# Side-chain swaps in a nanobody against a DUF427 protein

Our target is a bacterial DUF427 domain-containing protein.

Target sequence: MWKYTGRERPSFAEEPGPGQESVWDYPRPPEVVACDSLVEVQLGAAMLVSTRQSQRVLETASPPTYYLPPDAVDWSLLVKTADRSFCEWKGAATYWALAYDSKKVPVAWSYEGPSERFASIDGFLSCYPGRIACFVDGERVQPQPGEFYGGWVTSTIAGPVKGGPGTGHW

Starting nanobody, numbered sequentially along the chain: QVQLVETGGGLVQPGGSLRLSCTASGFTFEILIMTWYRQAPGKQRELVAVIISGSGSTNYTDSVRGRFTISRDNTKNMVYLQMNSLKPEDTAVYYCNVDGVKSWGQGTQVTVSS

Computed backbone of the complex, before any changes:
Amino acid sequence: MWKYTGRERPSFAEEPGPGQESVWDYPRPPEVVACDSLVEVQLGAAMLVSTRQSQRVLETASPPTYYLPPDAVDWSLLVKTADRSFCEWKGAATYWALAYDSKKVPVAWSYEGPSERFASIDGFLSCYPGRIACFVDGERVQPQPGEFYGGWVTSTIAGPVKGGPGTGHW
Amino acid sequence: QVQLVETGGGLVQPGGSLRLSCTASGFTFEILIMTWYRQAPGKQRELVAVIISGSGSTNYTDSVRGRFTISRDNTKNMVYLQMNSLKPEDTAVYYCNVDGVKSWGQGTQVTVSS
Repeated sequence: MWKYTGRERPSFAEEPGPGQESVWDYPRPPEVVACDSLVEVQLGAAMLVSTRQSQRVLETASPPTYYLPPDAVDWSLLVKTADRSFCEWKGAATYWALAYDSKKVPVAWSYEGPSERFASIDGFLSCYPGRIACFVDGERVQPQPGEFYGGWVTSTIAGPVKGGPGTGHW
Repeated sequence: QVQLVETGGGLVQPGGSLRLSCTASGFTFEILIMTWYRQAPGKQRELVAVIISGSGSTNYTDSVRGRFTISRDNTKNMVYLQMNSLKPEDTAVYYCNVDGVKSWGQGTQVTVSS
């Protein structure tokens, strides 16, 4: 049972300014929402992804996670890693590293065969903004706090966001 | 705005060495990936070398592998390209880039003349 579900902002939530959305208004269980912002993911001057057809996964307390269509991805820049995980809702995760990274540190992941709620992200790529440069409408994305979180922090969201010390129960 | 300043180019005989430097400034984010590119007259700018900040991994285009070494000074936001065993084919303007920023520096000319 979740304490926060997006139906009412907690008292510590920041008030969203003009053009902002509050992460505390996002629902639980999570929803997938299509997004037409320009999303770019870059590797030096090379473009790994450029698209206006992303999907955002929205969940209470978390910044959005952006999922990018596979037909917009330059897969020649990526290799699969040995890392694997399983989400009951999103399915099996495949992890991707930069092709030239001999240490194969994951910079991105994708889910195959997700449940109906997440069917629109089947095979879509999401990136860790703390490991590869991600942009939304030209704004450099900041990583969500916490080593393993993949949320995308931009100026258009109001927090506080989950991932820092003392936020594990959010 | 990010500013990129390349230095260290010059005229050198085949088989010689040069060390290029790039200073990056004017950014509000942690730099994750630094790269060197080069552009010969009449050709497109091509990737030469890359260094990944987190893993420390480096990689090179095939024509320079074993001759060029990319390195980074984490304390000064500087990246270097040590260029050994230079060939006339290495003649180009060399540019650095950080995290895919769309602005470019003036570059530094490397000329290898027989």

All the structures and effects we discuss come from a prediction model, and real binding may differ.

## L32G/V50N

We begin with L32G in the binder's CDR1 and V50N in CDR2, and predicted affinity decreases sharply. L32 lies against target G130, R131 and I132, while V50 touches target Y100. The model cannot place this variant reliably. Both swaps remove hydrophobic surface, a plausible cause, but we cannot separate their effects.

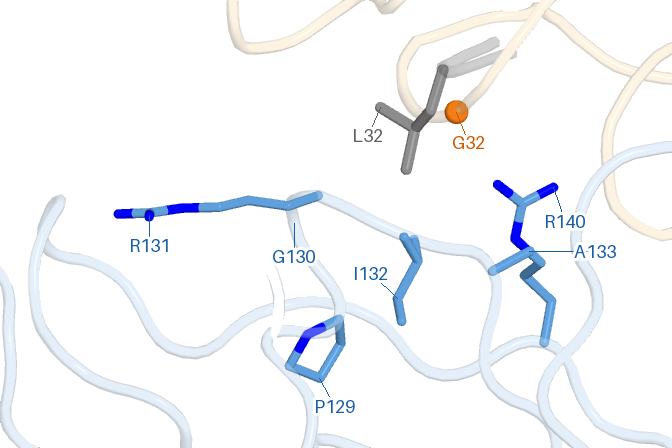
L32G near target G130, R131 and I132, with the old side chain gray, the new one orange and target residues blue. The close-ups each come from a single predicted structure, whose polar contacts are dashed; the text goes by what most predictions agree on, which may be fewer bonds.

## I52L/N97T

Next, I52L in CDR2 joins N97T in CDR3, giving what is expected to be a much weaker binder. I52 rests on target Y100 and D101, and N97 only grazes target G44 and A45. No dependable complex emerges. Leucine branches differently from isoleucine and may fit less well, though either swap could be responsible.

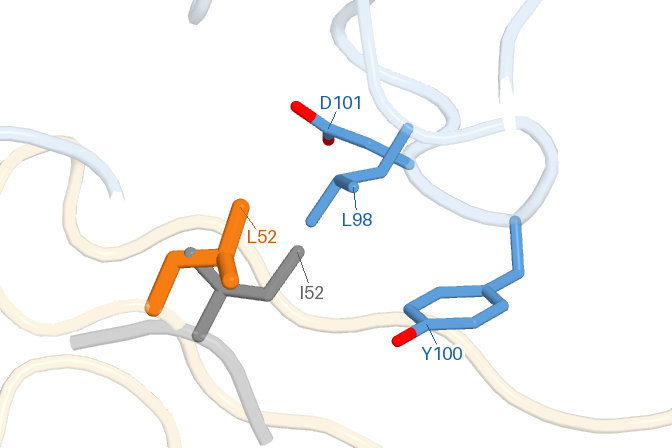
I52L beside target L98, Y100 and D101.

## D99I

With D99I alone, in CDR3, the nanobody is far less likely to bind, by the model. The aspartate touches target A133 and forms a salt bridge with target R140. Isoleucine cannot make that bridge, and its placement is uncertain. Perhaps this site needs a small, polar side chain.

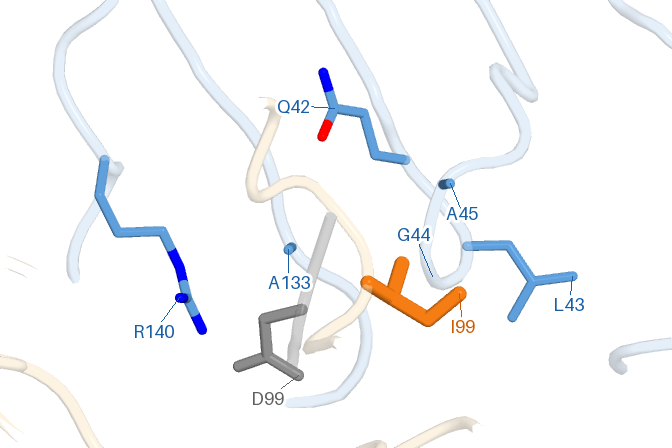
D99I, laid onto the earlier design's pose, near target G44, A133 and R140.

## S57D

The CDR2 swap S57D is expected to reduce affinity greatly. The serine hydrogen-bonds to target D101. We get no trustworthy pose for the variant, but chemistry suggests a reason: we have replaced a hydrogen-bond donor with a negative charge next to another negative charge.

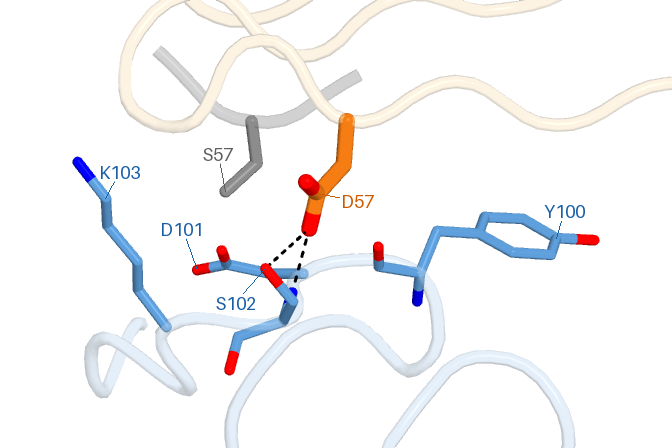
S57D alongside target Y100, D101 and K103.

## F29Y/G54I

Now take F29Y in CDR1 together with G54I in CDR2. Predicted affinity increases substantially. Tyrosine keeps the phenylalanine's contact with target R140 and adds target F135. Where glycine had no consistent partner, isoleucine reaches target V105 and R131. Either addition could help by burying more surface.

Elsewhere, binder N97 settles against target A45, and the backbone of binder G100 hydrogen-bonds to target Q42. The binder gives up the D99 salt bridge, L32's contact with target G130 and Y37's hydrogen bond to the target A45 backbone. We carry both swaps forward as the best design so far.

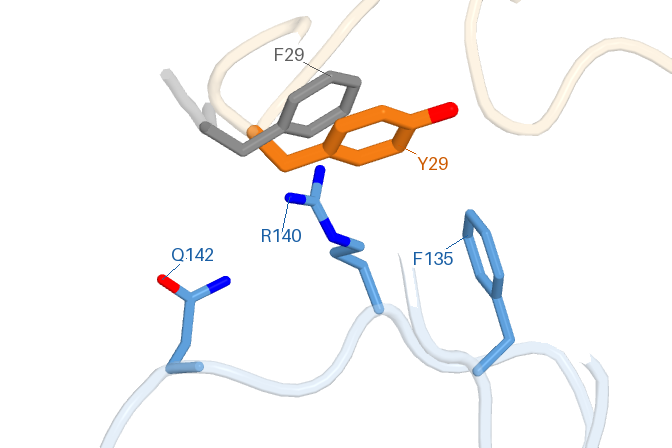
F29Y with target F135, R140 and Q142.

## L32D

On this new background, L32D makes predicted affinity much lower. Leucine covers target R131 and I132, whereas aspartate only brushes R131. Binder Y29 also loses target F135, and binder E30 loses its backbone hydrogen bond to target R140. Even beside an arginine, hydrophobic bulk apparently serves better than an opposite charge.

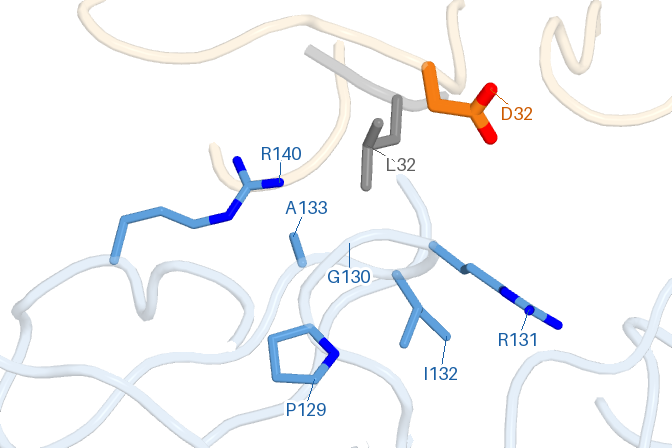
L32D near target G130, R131 and I132.

## S55F

Putting S55F into CDR2 is expected to give a far weaker binder. Phenylalanine keeps the backbone hydrogen bond to target K103 and the contact with V105, and it reaches target V107 and R131. But the serine's hydrogen bond to target D101 disappears, and binder I54 no longer touches R131. The ring probably trades a useful polar bond for space its neighbor already uses.

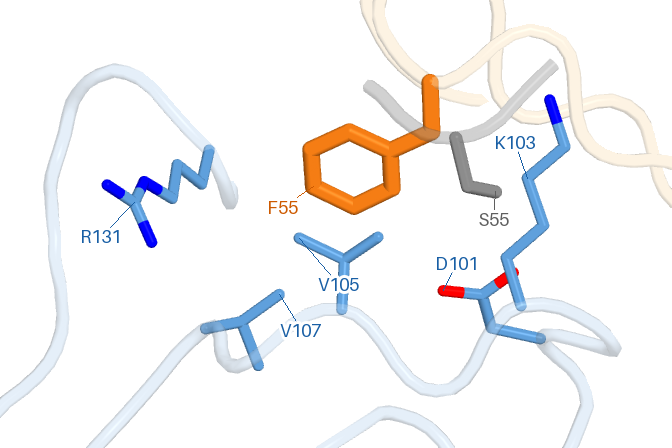
S55F among target D101, K103, V105, V107 and R131.

## E30D/D99M

When we combine E30D in CDR1 with D99M in CDR3, predicted affinity falls steeply. E30 bonds to target R140 through its backbone, and D99 touches target A133. The model finds no convincing arrangement for the variant. A second hydrophobic replacement at 99 echoes D99I, although E30D may contribute.

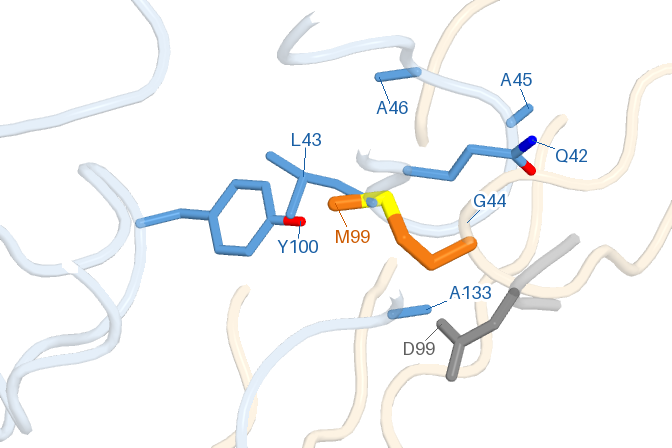
D99M, laid onto the earlier design's pose, near target G44, A45 and A133.

## Y29F/L32I

The two CDR1 swaps Y29F/L32I leave the design much less likely to bind, by the model. Phenylalanine holds target R140 but lets go of F135. Isoleucine keeps target R131 and I132 and adds G130. Binder D99 regains its salt bridge, while binder G100 loses its bond to target Q42. These contacts resemble the starting design's, which hints that the tyrosine matters, though L32I is not tested alone.

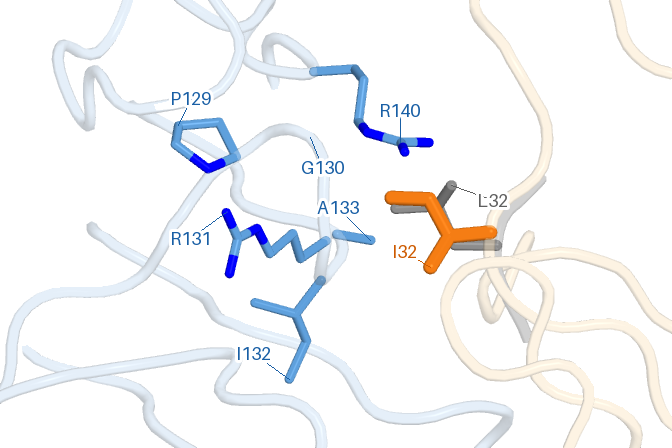
L32I against target G130, R131 and I132.

## Y29P/V50G

Y29P in CDR1, paired with V50G in CDR2, is expected to reduce affinity considerably. Proline touches target R140 and Q142 but misses F135. Glycine leaves target Y100 without the valine's contact, and binder N59 loses its hydrogen bond to the Y100 backbone. Thinner packing at either site could explain the result.

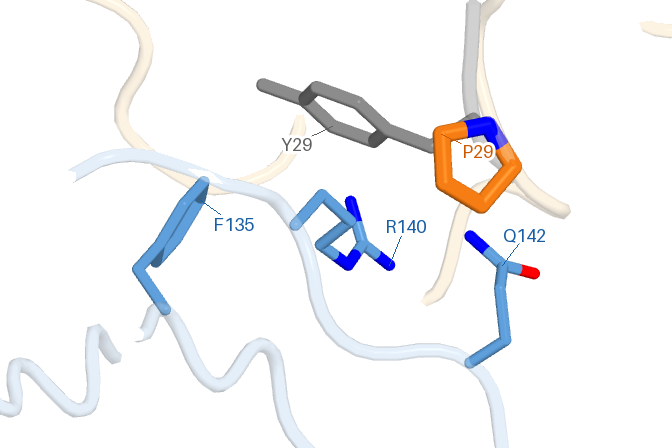
Y29P near target F135, R140 and Q142.

## V101A

With V101A in CDR3, predicted affinity is essentially unchanged. Valine and alanine both merely skim target Q42, so this side chain seems to contribute little. Binder D99 gains a hydrogen bond to the target G44 backbone, without evident benefit. We keep the valine.

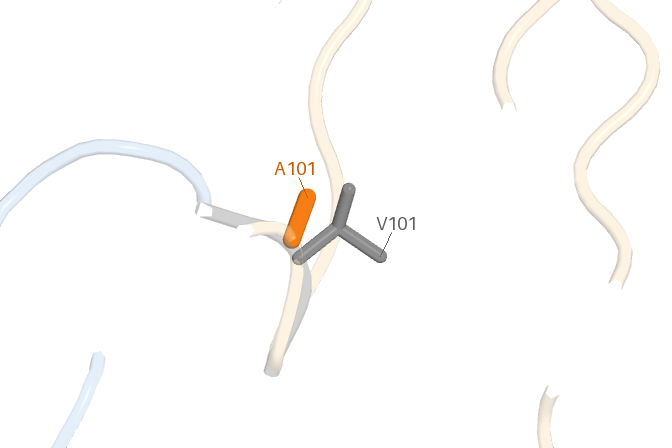
V101A, with no target residue close enough to be drawn.

## D99N

Back at position 99, D99N gives a lower predicted affinity. Both residues touch target A133, so the contacts do not explain the drop. The salt bridge is already absent from the best design so far, but the negative charge may still help near target R140.

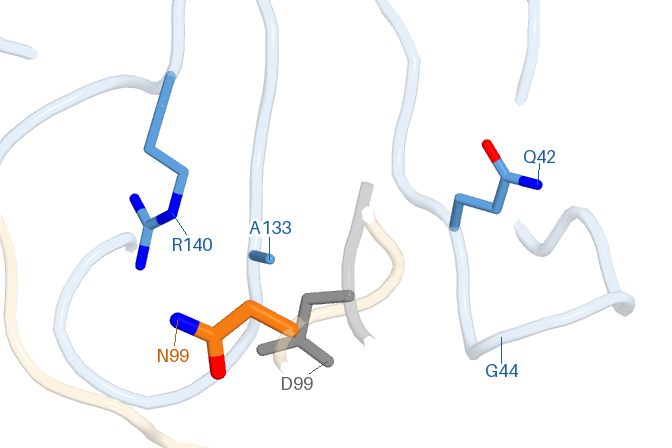
D99N with target Q42, G44, A133 and R140.

## V50I

The single CDR2 swap V50I is expected to enhance affinity. Isoleucine retains the contact with target Y100 and extends to target L43, and binder framework residue L47 now meets Y100 too. One extra carbon seems to fill out a hydrophobic patch. This variant becomes the best design so far.

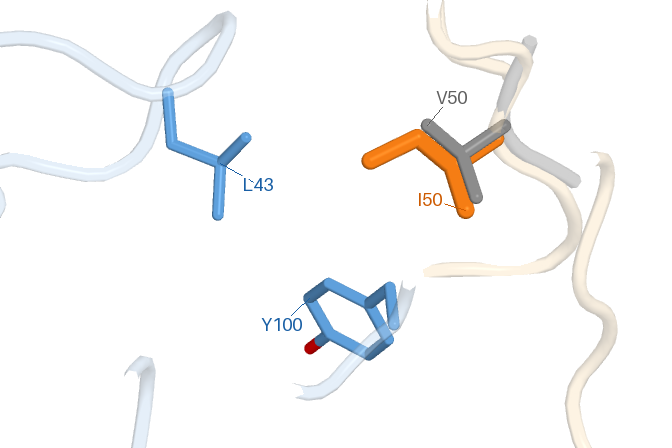
V50I beside target L43 and Y100.

## Y29L/V98N

We add Y29L in CDR1 and V98N in CDR3, and predicted affinity is far lower. Leucine keeps target R140 but not F135, while residue 98 hardly reaches target G44 before or after. Binder I50 loses target L43, and binder G100 loses target Q42. Notice that the D99 salt bridge returns, as in both earlier variants that replace Y29, so it is no guarantee of a better prediction. Losing tyrosine is a reasonable suspect, but V98N could also disturb the loop.

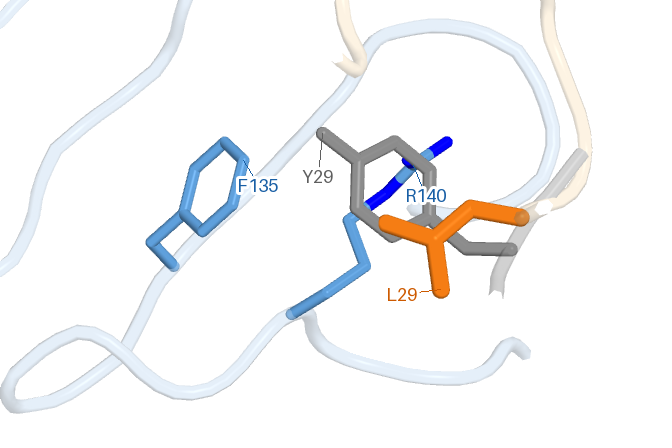
Y29L near target F135 and R140.

## I33V/N97V

I33V in CDR1 with N97V in CDR3 makes the nanobody more likely to bind, by the model. The smaller residue at 33 keeps target L43 and releases G44, while valine at 97 covers both G44 and A45. Binder Y37 recovers its hydrogen bond to the A45 backbone, binder L32 regains target G130, and the backbone of binder V101 bonds to target Q42. The pair may let this target loop sit more snugly. Both swaps stay in the best design so far.

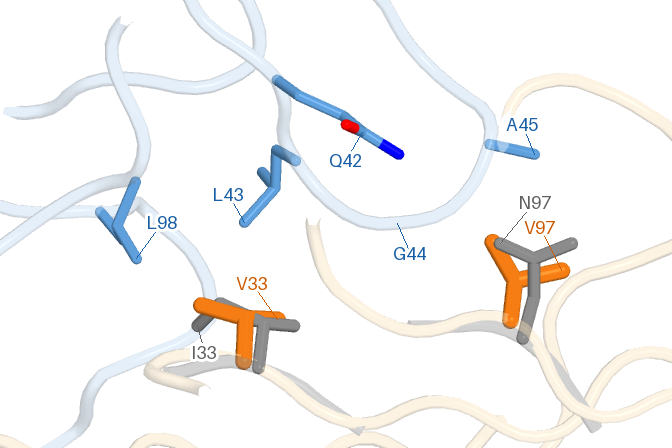
I33V and N97V around target Q42, L43, G44 and A45.

## T35R/K102L

For T35R in CDR1 and K102L in CDR3, the model predicts a large decrease in affinity and cannot settle on a pose. T35 sits against target G44, where arginine may be too large. K102 touches target M47 and forms a salt bridge with target E40, which leucine cannot do. Either change might be enough.

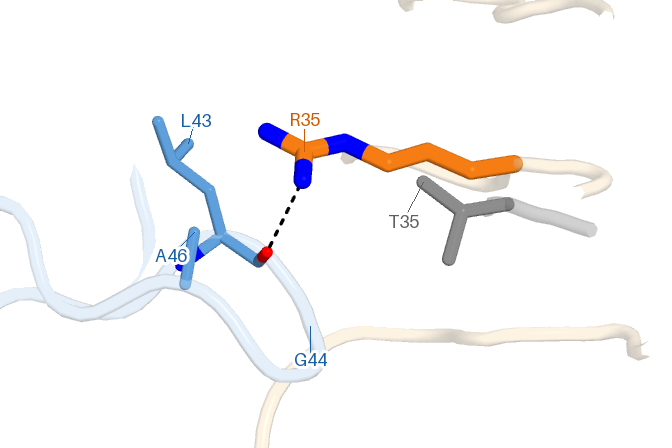
T35R next to target L43, G44 and A46.

## L32M/S55G

Combining L32M in CDR1 with S55G in CDR2 yields what is expected to be a much weaker binder. Methionine touches target G130 but loses R131 and I132. Glycine retains only the backbone hydrogen bond to target K103, giving up the bond to D101 and the contact with V105. Both sites lose interactions, so we cannot assign the cost to one.

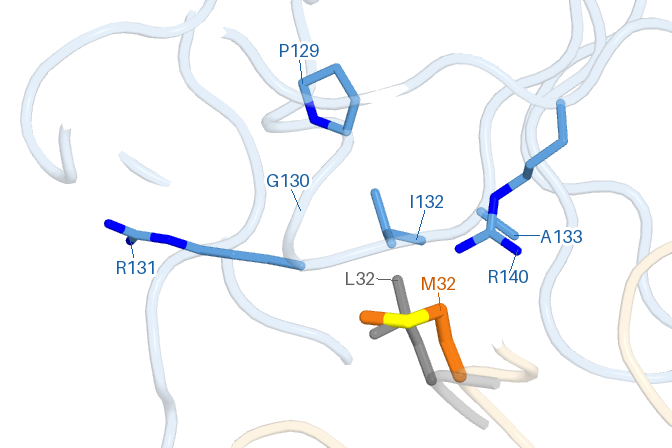
L32M near target G130, R131 and I132.

## F29Y/I33V/V50I/G54I/N97V together

The best design overall carries these five swaps. Its modelled interface is confident, and its predicted affinity is much higher than that of the starting nanobody.

Final sequence: QVQLVETGGGLVQPGGSLRLSCTASGFTYEILVMTWYRQAPGKQRELVAIIISISGSTNYTDSVRGRFTISRDNTKNMVYLQMNSLKPEDTAVYYCVVDGVKSWGQGTQVTVSS

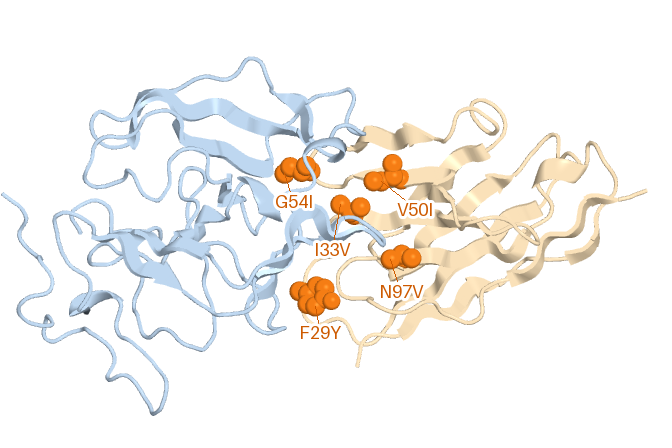
The final complex, with the target pale blue, the binder pale orange and side chains that differ from the start as orange spheres.

## What this target wants from a binder

The predictions favor closely fitted hydrophobic side chains. Binder I50 spans target L43 and Y100, with L47 and I52 also against Y100. Binder L32 covers target G130 to I132, and no variant replacing it does as well. Tyrosine at 29 with isoleucine at 54 is favored as a pair, meeting target R140, V105 and R131, although the tyrosine's contact with F135 is absent from the final model. Valines at 33 and 97, likewise tested together, fit the target's L43 to A45 stretch, supported by binder T35, Y37 and W104.

Around that packing, the model prefers small polar residues: serines at binder 55 and 57 to hydrogen-bond with target D101, and aspartate at 99. Binder N59's bond to the Y100 backbone and K102's salt bridge with target E40 also look worth keeping, though neither is tested alone. Position 101 tolerates alanine.

The predictions argue against a negative charge at binder 32 or 57, a bulky ring at 55, and hydrophobic or neutral replacements at 99. More tentatively, since these come only in pairs, they argue against shrinking 29 or 50 and against a large side chain at 35.